# A nanobody against a HicB family protein

The target is a HicB family protein from Candidatus Atribacteria bacterium HGW-Atribacteria-1.

Target sequence: MKKEMIYIILTYMINKEDKMFFAHCPELDIASQGETVEEANNNLKDAVILYLDTIEELGTREEIFKKRNIKIYHYKPKPTSRKINMPKSYNNFPFITQQAMSIT

Starting nanobody, numbered sequentially along the chain: QVQLVESGGGLVQAGGSLRLSCTASGRNLDTFLIAWFRQAPGKEREFLATVDWGDGNTYYMDSVKGRFTISRDKGKNTVYLQMDSLKPEDTAVYYCTARLKGKKGSGYWGQGTQVTVSS

This is the structural model for those sequences.
């Protein structure tokens, strides 16, 4: 049976609190932190990958996606938000970006 | 190749605290994320927190941030979940899992430890 390519769109929101940066994926309700914007974002991506792999293994991914209104695409969807760009000023928080993610 | 054993569960009154342990053996964990999940009766397994074994960075579900703290002790090959301000709805079997960072695949799981919070 041919393996189907499937995608979802996730939102990554980054805020600054004191000297730390916090990244949040609202679709999955997963958060991370880091001492820089890049670190917080990369930590969030790692946690998201762990979570998605785990719920696939447990067989609960489809149920969770339905409950969280996460749309599954059978083609790579077009990005609907701007790419993450480092602002010229670090005062423009939160940073918000959306990315298509393969979950095959 | 990785064996995980959870311990530290038990009965606790609401408002109390527990510290769960997940002890690993079998191989070097520097490229792993170690995570805690829980499963309450009749519910699906729920993500709580993860720690990057190598650098110690932590990640939490928003609903438990501030009450639960994940940490690791490399000397004891152990990941901890400190649970404070416990509520009856925290009653569940708590599982740890270890997965290679950034790599798709099956994870390693412990057997679980029961936490029961009475009102």
């Amino acid at each position: 049976m041919k393996k189907e390519m499937i995608y979802i769109i996730l939102t990554y929101m980054i805020n600054k609190e004191d000297k730390m940066f916090f990244a949040h994926c609202p679709e999955l309700d997963i958060a991370s932190q880091g001492e820089t914007v890049e670190e917080a974002n990369n930590n969030l991506k790692d946690a998201v990958i762990l979570y998605l792999d785990t719920i696939e293994e447990l067989g609960t991914r489809e149920e969770i996606f339905k409950k969280r209104n996460i749309k599954i695409y059978h083609y790579k969807p077009k990005p609907t938000s701007r790419k993450i760009n480092m602002p010229k000023s670090y005062n423009n928080f939160p940073f918000i970006t959306q990315q298509a993610m393969s979950i095959t | 190749q990785v064996q995980l054993v959870e311990s530290g569960g038990g009965l606790v009154q609401a408002g109390g605290s527990l510290r769960l342990s997940c002890t690993a053996s079998g191989r070097n964990l520097d490229t792993f994320l170690i995570a805690w999940f829980r499963q309450a009766p009749g519910k699906e397994r729920e993500f709580l927190a993860t720690v990057d074994w190598g650098d110690g960075n932590t990640y939490y579900m928003d609903s438990v941030k501030g009450r639960f703290t994940i940490s690791r002790d490399k000397g004891k090959n152990t990941v901890y979940l400190q649970m404070d301000s416990l509520k009856p709805e925290d009653t569940a079997v708590y599982y740890c899992t270890a997965r290679l960072k950034g790599k798709k695949g099956s994870g390693y799981w412990g057997q679980g430890t029961q936490v029961t919070v009475s009102s």

All structures and binding effects described here are computer predictions, not measurements.

## CDR1 and CDR2 beside the target's helix and strand

The first round changes N to T at position 57 of the binder, in CDR2, and the variant ranks about level with the starting design, which stays the reference. The asparagine only grazes the target's E39 and N43. Threonine sits more closely against N43, but that contact brings no evident advantage.

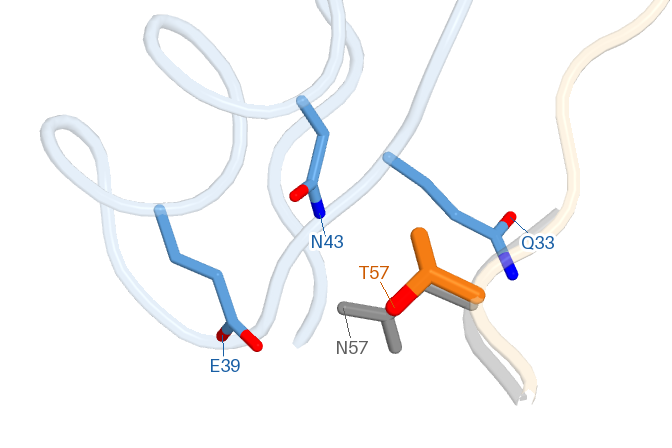
N to T at position 57 near target Q33, E39 and N43, with the old side chain gray, the new one orange and target residues blue. In every panel, a dashed line is a polar contact in that particular model; the text follows the consensus of the predictions, so the two can differ.

Round 2 changes L to Y at position 33, in CDR1. The design ranks lower and is set aside. Leucine rests against D46 and L50 on the target's helix, whereas the tyrosine variant cannot be placed reliably on the target. A rigid ring with a polar tip may be a poor substitute in this partly hydrophobic spot.

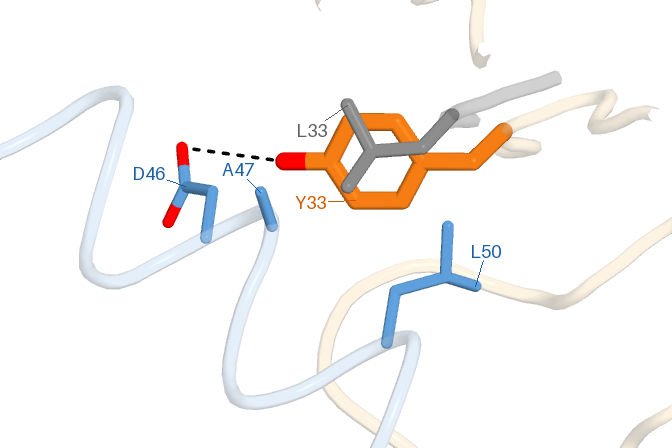
L to Y at position 33, with target D46, A47 and L50.

With Y to H at position 59, in CDR2, round 3 ranks higher and becomes the reference. Tyrosine lies against the target's S32, N43 and A47 and hydrogen-bonds to N43. Histidine touches the same residues, but bonds to the backbone of N43 and to S32, on a target strand. The binder's T50 also settles against target A47. A smaller side chain able to bond with S32 seems to suit this meeting of strand and helix.

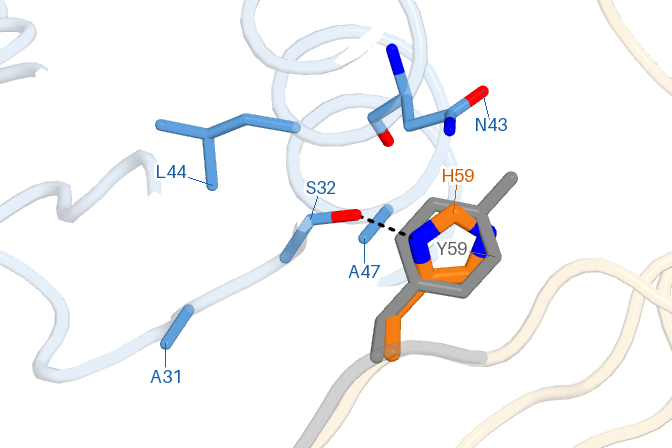
Y to H at position 59, with target A31, S32, N43, L44 and A47.

## The three loops along the helix

In round 4, R to H at position 99, in CDR3, ranks far lower and is dropped. Arginine lies along the target's L50 and T54, hydrogen-bonds to T54 and forms a salt bridge with E57. With histidine, no dependable binding mode emerges. Shorter and mostly uncharged, it probably cannot both cover the helix and pair with the glutamate.

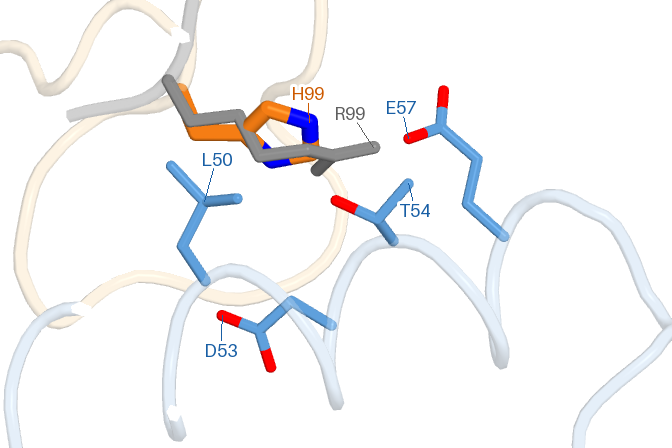
R to H at position 99, with target L50, D53, T54 and E57.

Round 5 combines L to P at position 33 with N to R at position 57, and the pair ranks far below the reference. The complex is too uncertain to assign new contacts. Proline removes the leucine that meets target D46 and L50 and restricts the backbone, while arginine adds length and charge near target N43. Either could be responsible, and neither is kept.

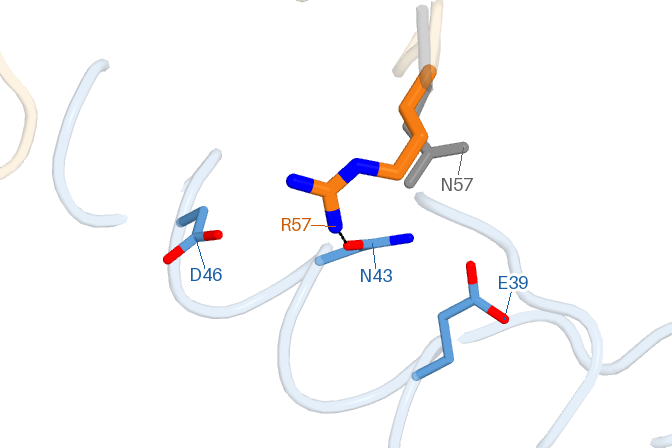
N to R at position 57, with target E39, N43 and D46.

A to V at position 35, in CDR1, and N to L at position 57 come together in round 6. This variant ranks much lower and is discarded. Again its placement on the target is unreliable. The binder's A35 touches target L50 with just a methyl group, so valine may crowd that contact, although the leucine at 57 could equally be the cause.

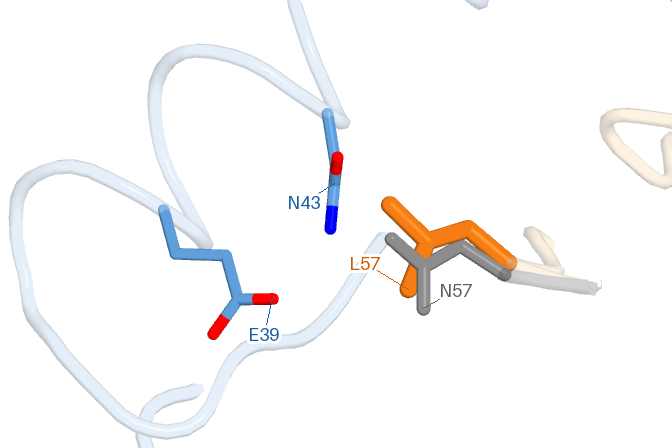
N to L at position 57, laid onto the earlier design's pose, with target E39 and N43.

Round 7 pairs N to V at position 57 with S to N at position 106, in CDR3. The design ranks higher, and both changes enter the reference. Valine rests on target N43 and asparagine on target E57, where the old side chains made only glancing contact. Elsewhere, the binder's D62 gains contact with target D29, while its T50 eases away from target A47. Closer fit in both loops may explain the gain, but neither change can claim it alone.

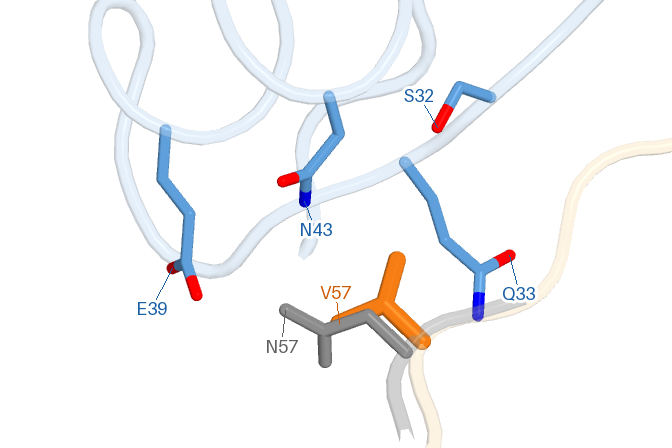
N to V at position 57, with target S32, Q33, E39 and N43.

A lower rank follows T to V at position 50, in CDR2, so round 8 leaves the reference as it is. The two side chains are similar in shape, and both only brush the target's A47 and L50. The binder's K101 gains a salt bridge with target D46, while its D62 loses close contact with target D29. These shifts do not clearly explain the result.

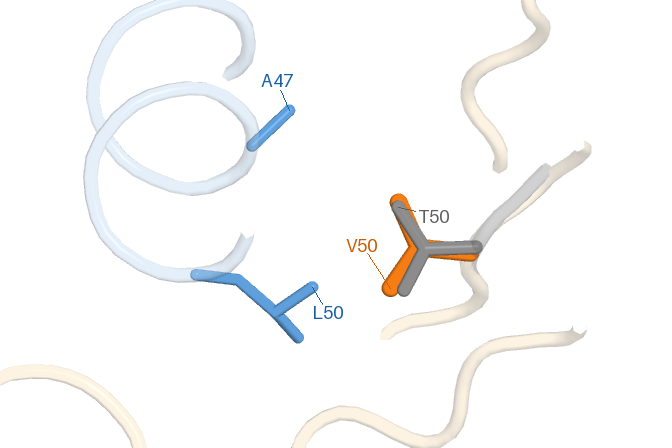
T to V at position 50, with target A47 and L50.

Round 9 changes R to Y at position 99, which ranks far lower and is not retained. In the reference, arginine runs across the target's L50, D53 and T54 and pairs with E57. The tyrosine variant has no trustworthy modelled position on the target. Tyrosine is large but neutral and stiff, which suggests that bulk cannot replace a flexible, positively charged side chain here.

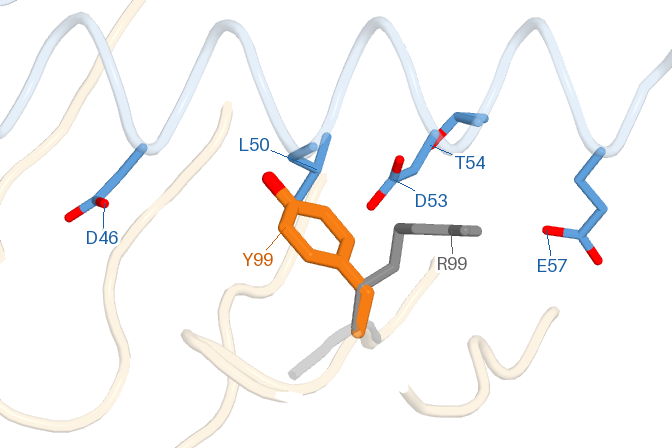
R to Y at position 99, laid onto the earlier design's pose, with target D46, L50, D53, T54 and E57.

## The strand edge and the CDR3 rim

In round 10, H to T at position 59 ranks far higher, making this variant the reference. Threonine keeps the hydrogen bond to target S32 and the contacts with S32 and A47, but no longer reaches N43. Its neighbour in the binder, T58, gains a backbone hydrogen bond to S32, and the binder's F47 and T50 close onto target L50 and A47, respectively. Threonine is compact and favors extended backbones, so it plausibly lets CDR2 lie closer along the target strand.

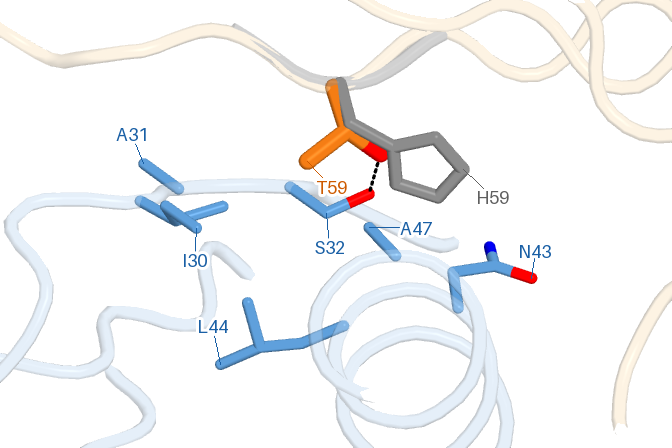
H to T at position 59, with target I30, A31, S32, N43, L44 and A47.

The ranking is essentially unchanged by N to K at position 106 in round 11, and the reference keeps its asparagine. That residue rests against target E57, whereas lysine hardly reaches it. A positive charge near a glutamate might be expected to help, but no salt bridge forms.

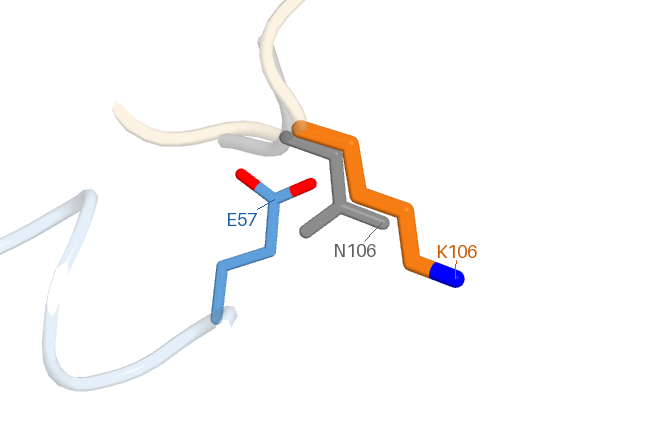
N to K at position 106, with target E57.

Round 12 makes the change T to L at position 59. It ranks far lower, and threonine stays. Leucine touches more of the target, spanning I30, A31, S32, L44 and A47, but cannot hydrogen-bond to S32. The binder's T58 also loses the backbone bonds it makes to target S32 and Q33 in the reference, and its T50 parts from target A47. The added hydrophobic surface seems a poor trade for the bonds along the strand.

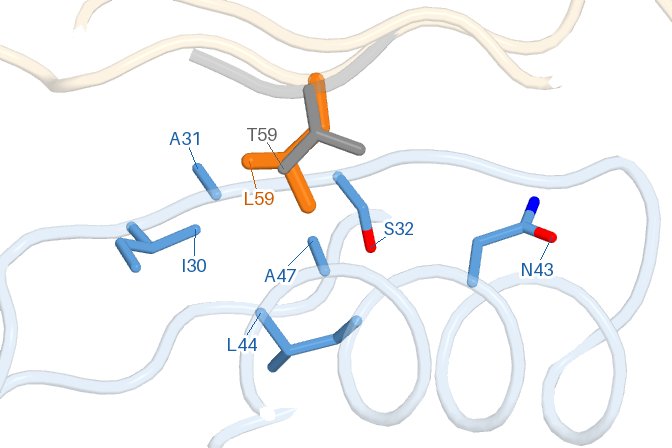
T to L at position 59, with target I30, A31, S32, N43, L44 and A47.

G to S at position 105, in CDR3, leaves round 13 about even with the reference and is not adopted. Glycine and serine alike only skim target D53, and the binder's N106 loses its close contact with target E57. This edge of the loop appears to tolerate a small side chain without benefiting from it.

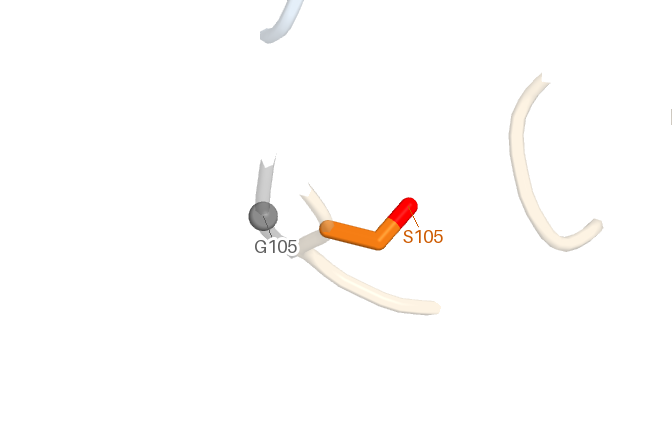
G to S at position 105, with no target residue near enough to be drawn.

## CDR2 on the strand and CDR3 on the acidic patch

Round 14 joins T to Y at position 59 with K to R at position 104, in CDR3. Together they rank far lower, and the reference stands. Arginine keeps the lysine's salt bridge to target E56, adds one to D53 and bonds to the target backbone at I103 and T104, though it also approaches the like-charged target R61. Tyrosine touches target S32, N43 and A47 without the hydrogen bond to S32, and the binder's T58 loses its backbone bonds to the strand. That loss is a plausible cause, but the arginine's own effect is unresolved.

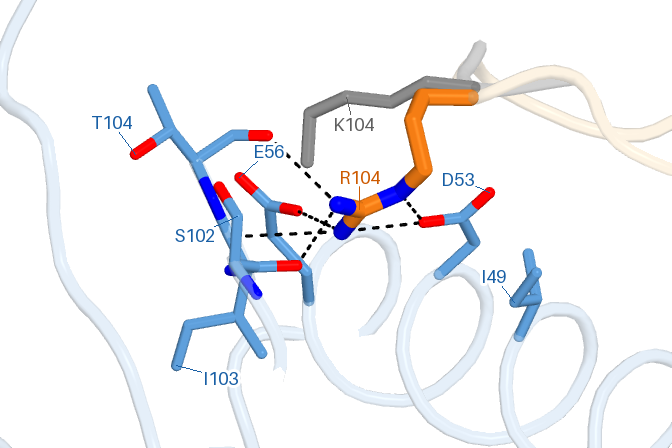
K to R at position 104, with target I49, D53, E56, S102, I103 and T104.

For R to Q at position 99, in round 15, the rank falls far below the reference, so arginine remains. Glutamine still touches target L50 and makes a hydrogen bond to T54, but gives up the contact with D53 and the salt bridge to E57. Taken with histidine and tyrosine, this suggests that the acidic face of the helix calls for both reach and positive charge.

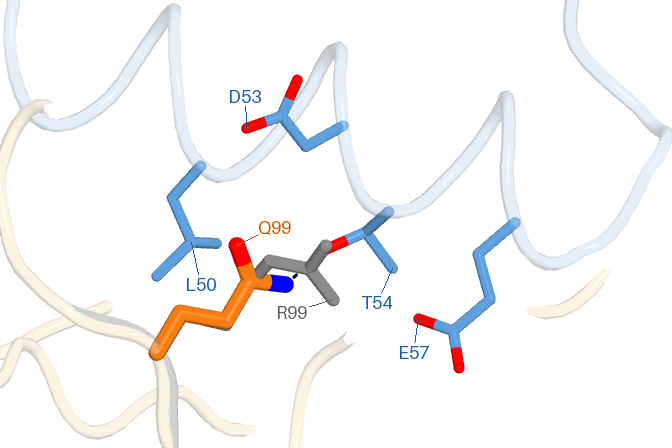
R to Q at position 99, with target L50, D53, T54 and E57.

Round 16 brings T to V at position 59 and G to T at position 102, in CDR3. The combination ranks lower and is left behind. Valine touches target S32, N43 and A47, but lacks the hydroxyl that bonds to S32. The binder's T58 loses its strand bonds, and its M61 leaves target I30. At 102, glycine's faint contact with target I49 gives way to no lasting contact. Since valine has nearly threonine's shape, the missing hydroxyl is a reasonable suspect, though the CDR3 change may contribute.

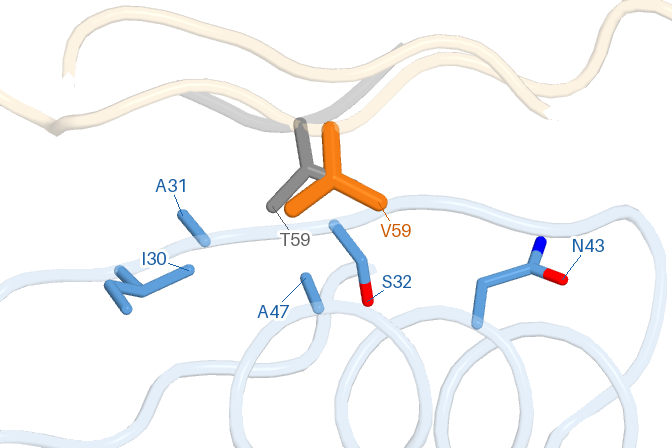
T to V at position 59, with target I30, A31, S32, N43 and A47.

L to V at position 33 accompanies G to K at position 107, in CDR3, in round 17. The variant ranks much lower, and neither change is kept. Valine holds on to target L50 but falls short of D46. Lysine lies against target D53 and E57, replacing glycine's backbone hydrogen bond to E57 with a salt bridge, and the binder's R99 gains a salt bridge to D53. Meanwhile the binder's F47 leaves target L50 and its T58 loses the strand bonds. The new charge pairs apparently fail to offset these losses, which could stem from either change.

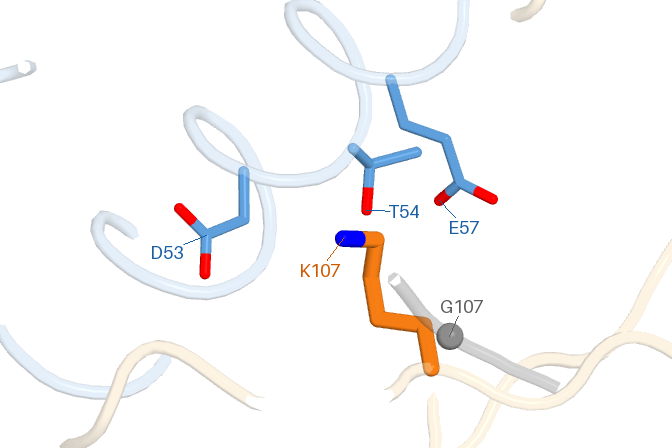
G to K at position 107, with target D53, T54 and E57.

Round 18 changes T to Y at position 59 and N to S at position 106. It ranks far lower, leaving the reference in place. Tyrosine again touches target S32, N43 and A47 without bonding to S32, and serine scarcely meets target E57. The binder's K65 gains contact with target F22, but its T50 leaves target A47 and its T58 loses the strand bonds. The resemblance to round 14 points toward tyrosine, although serine's share cannot be separated.

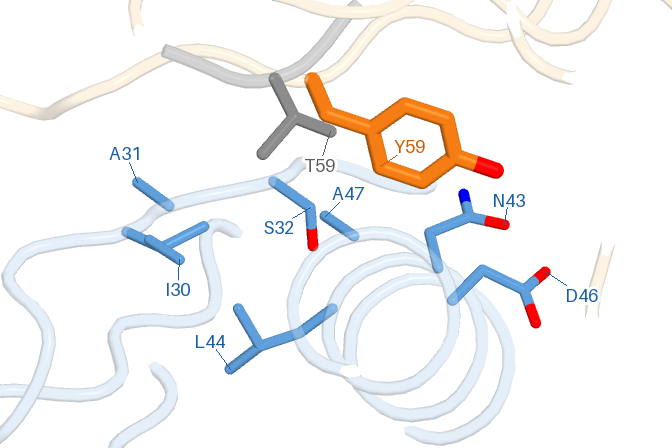
T to Y at position 59, with target I30, A31, S32, N43, L44, D46 and A47.

## The whole interface

The best design is the one from round 10, carrying N to V at position 57, Y to T at position 59 and S to N at position 106. It ranks far higher than the start, and its interface is predicted with confidence.

Final sequence: QVQLVESGGGLVQAGGSLRLSCTASGRNLDTFLIAWFRQAPGKEREFLATVDWGDGVTTYMDSVKGRFTISRDKGKNTVYLQMDSLKPEDTAVYYCTARLKGKKGNGYWGQGTQVTVSS

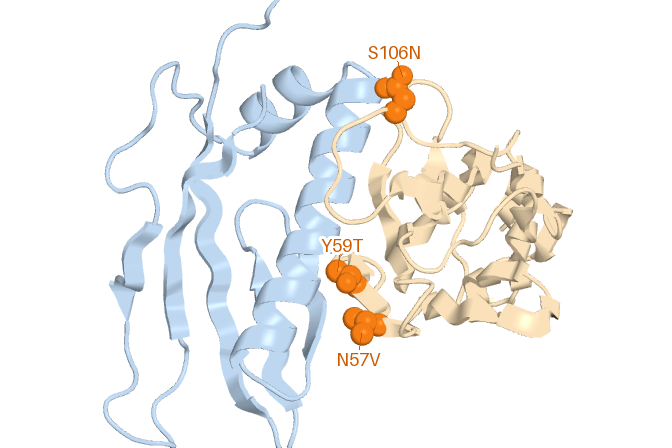
The whole final complex, with the target pale blue, the binder pale orange and the side chains that differ from the start as orange spheres.

The predictions favor a binder that lies close along the target strand from D29 to Q33, held by backbone hydrogen bonds involving binder residues T58, Y60 and D62. Binder position 59 does best with a small side chain that can hydrogen-bond to target S32, with threonine ahead of histidine. Tyrosine and leucine are to be avoided there, and probably valine too.

On the helix, the modelled interface covers target L50 with the binder's L33, A35, F37 and F47, while its W109 rests on target T54. The results favor keeping leucine at 33 and threonine at 50, and more tentatively alanine at 35. The target's acidic D53, E56 and E57 are met by the binder's R99 and K104, and arginine at 99 is strongly preferred to histidine, tyrosine or glutamine.

Valine at binder position 57 and asparagine at 106 are favored as a pair, while 105 and 106 tolerate some variation. Extra salt bridges or hydrophobic contacts offer no predicted advantage in designs that give up the hydrogen bonds along the strand.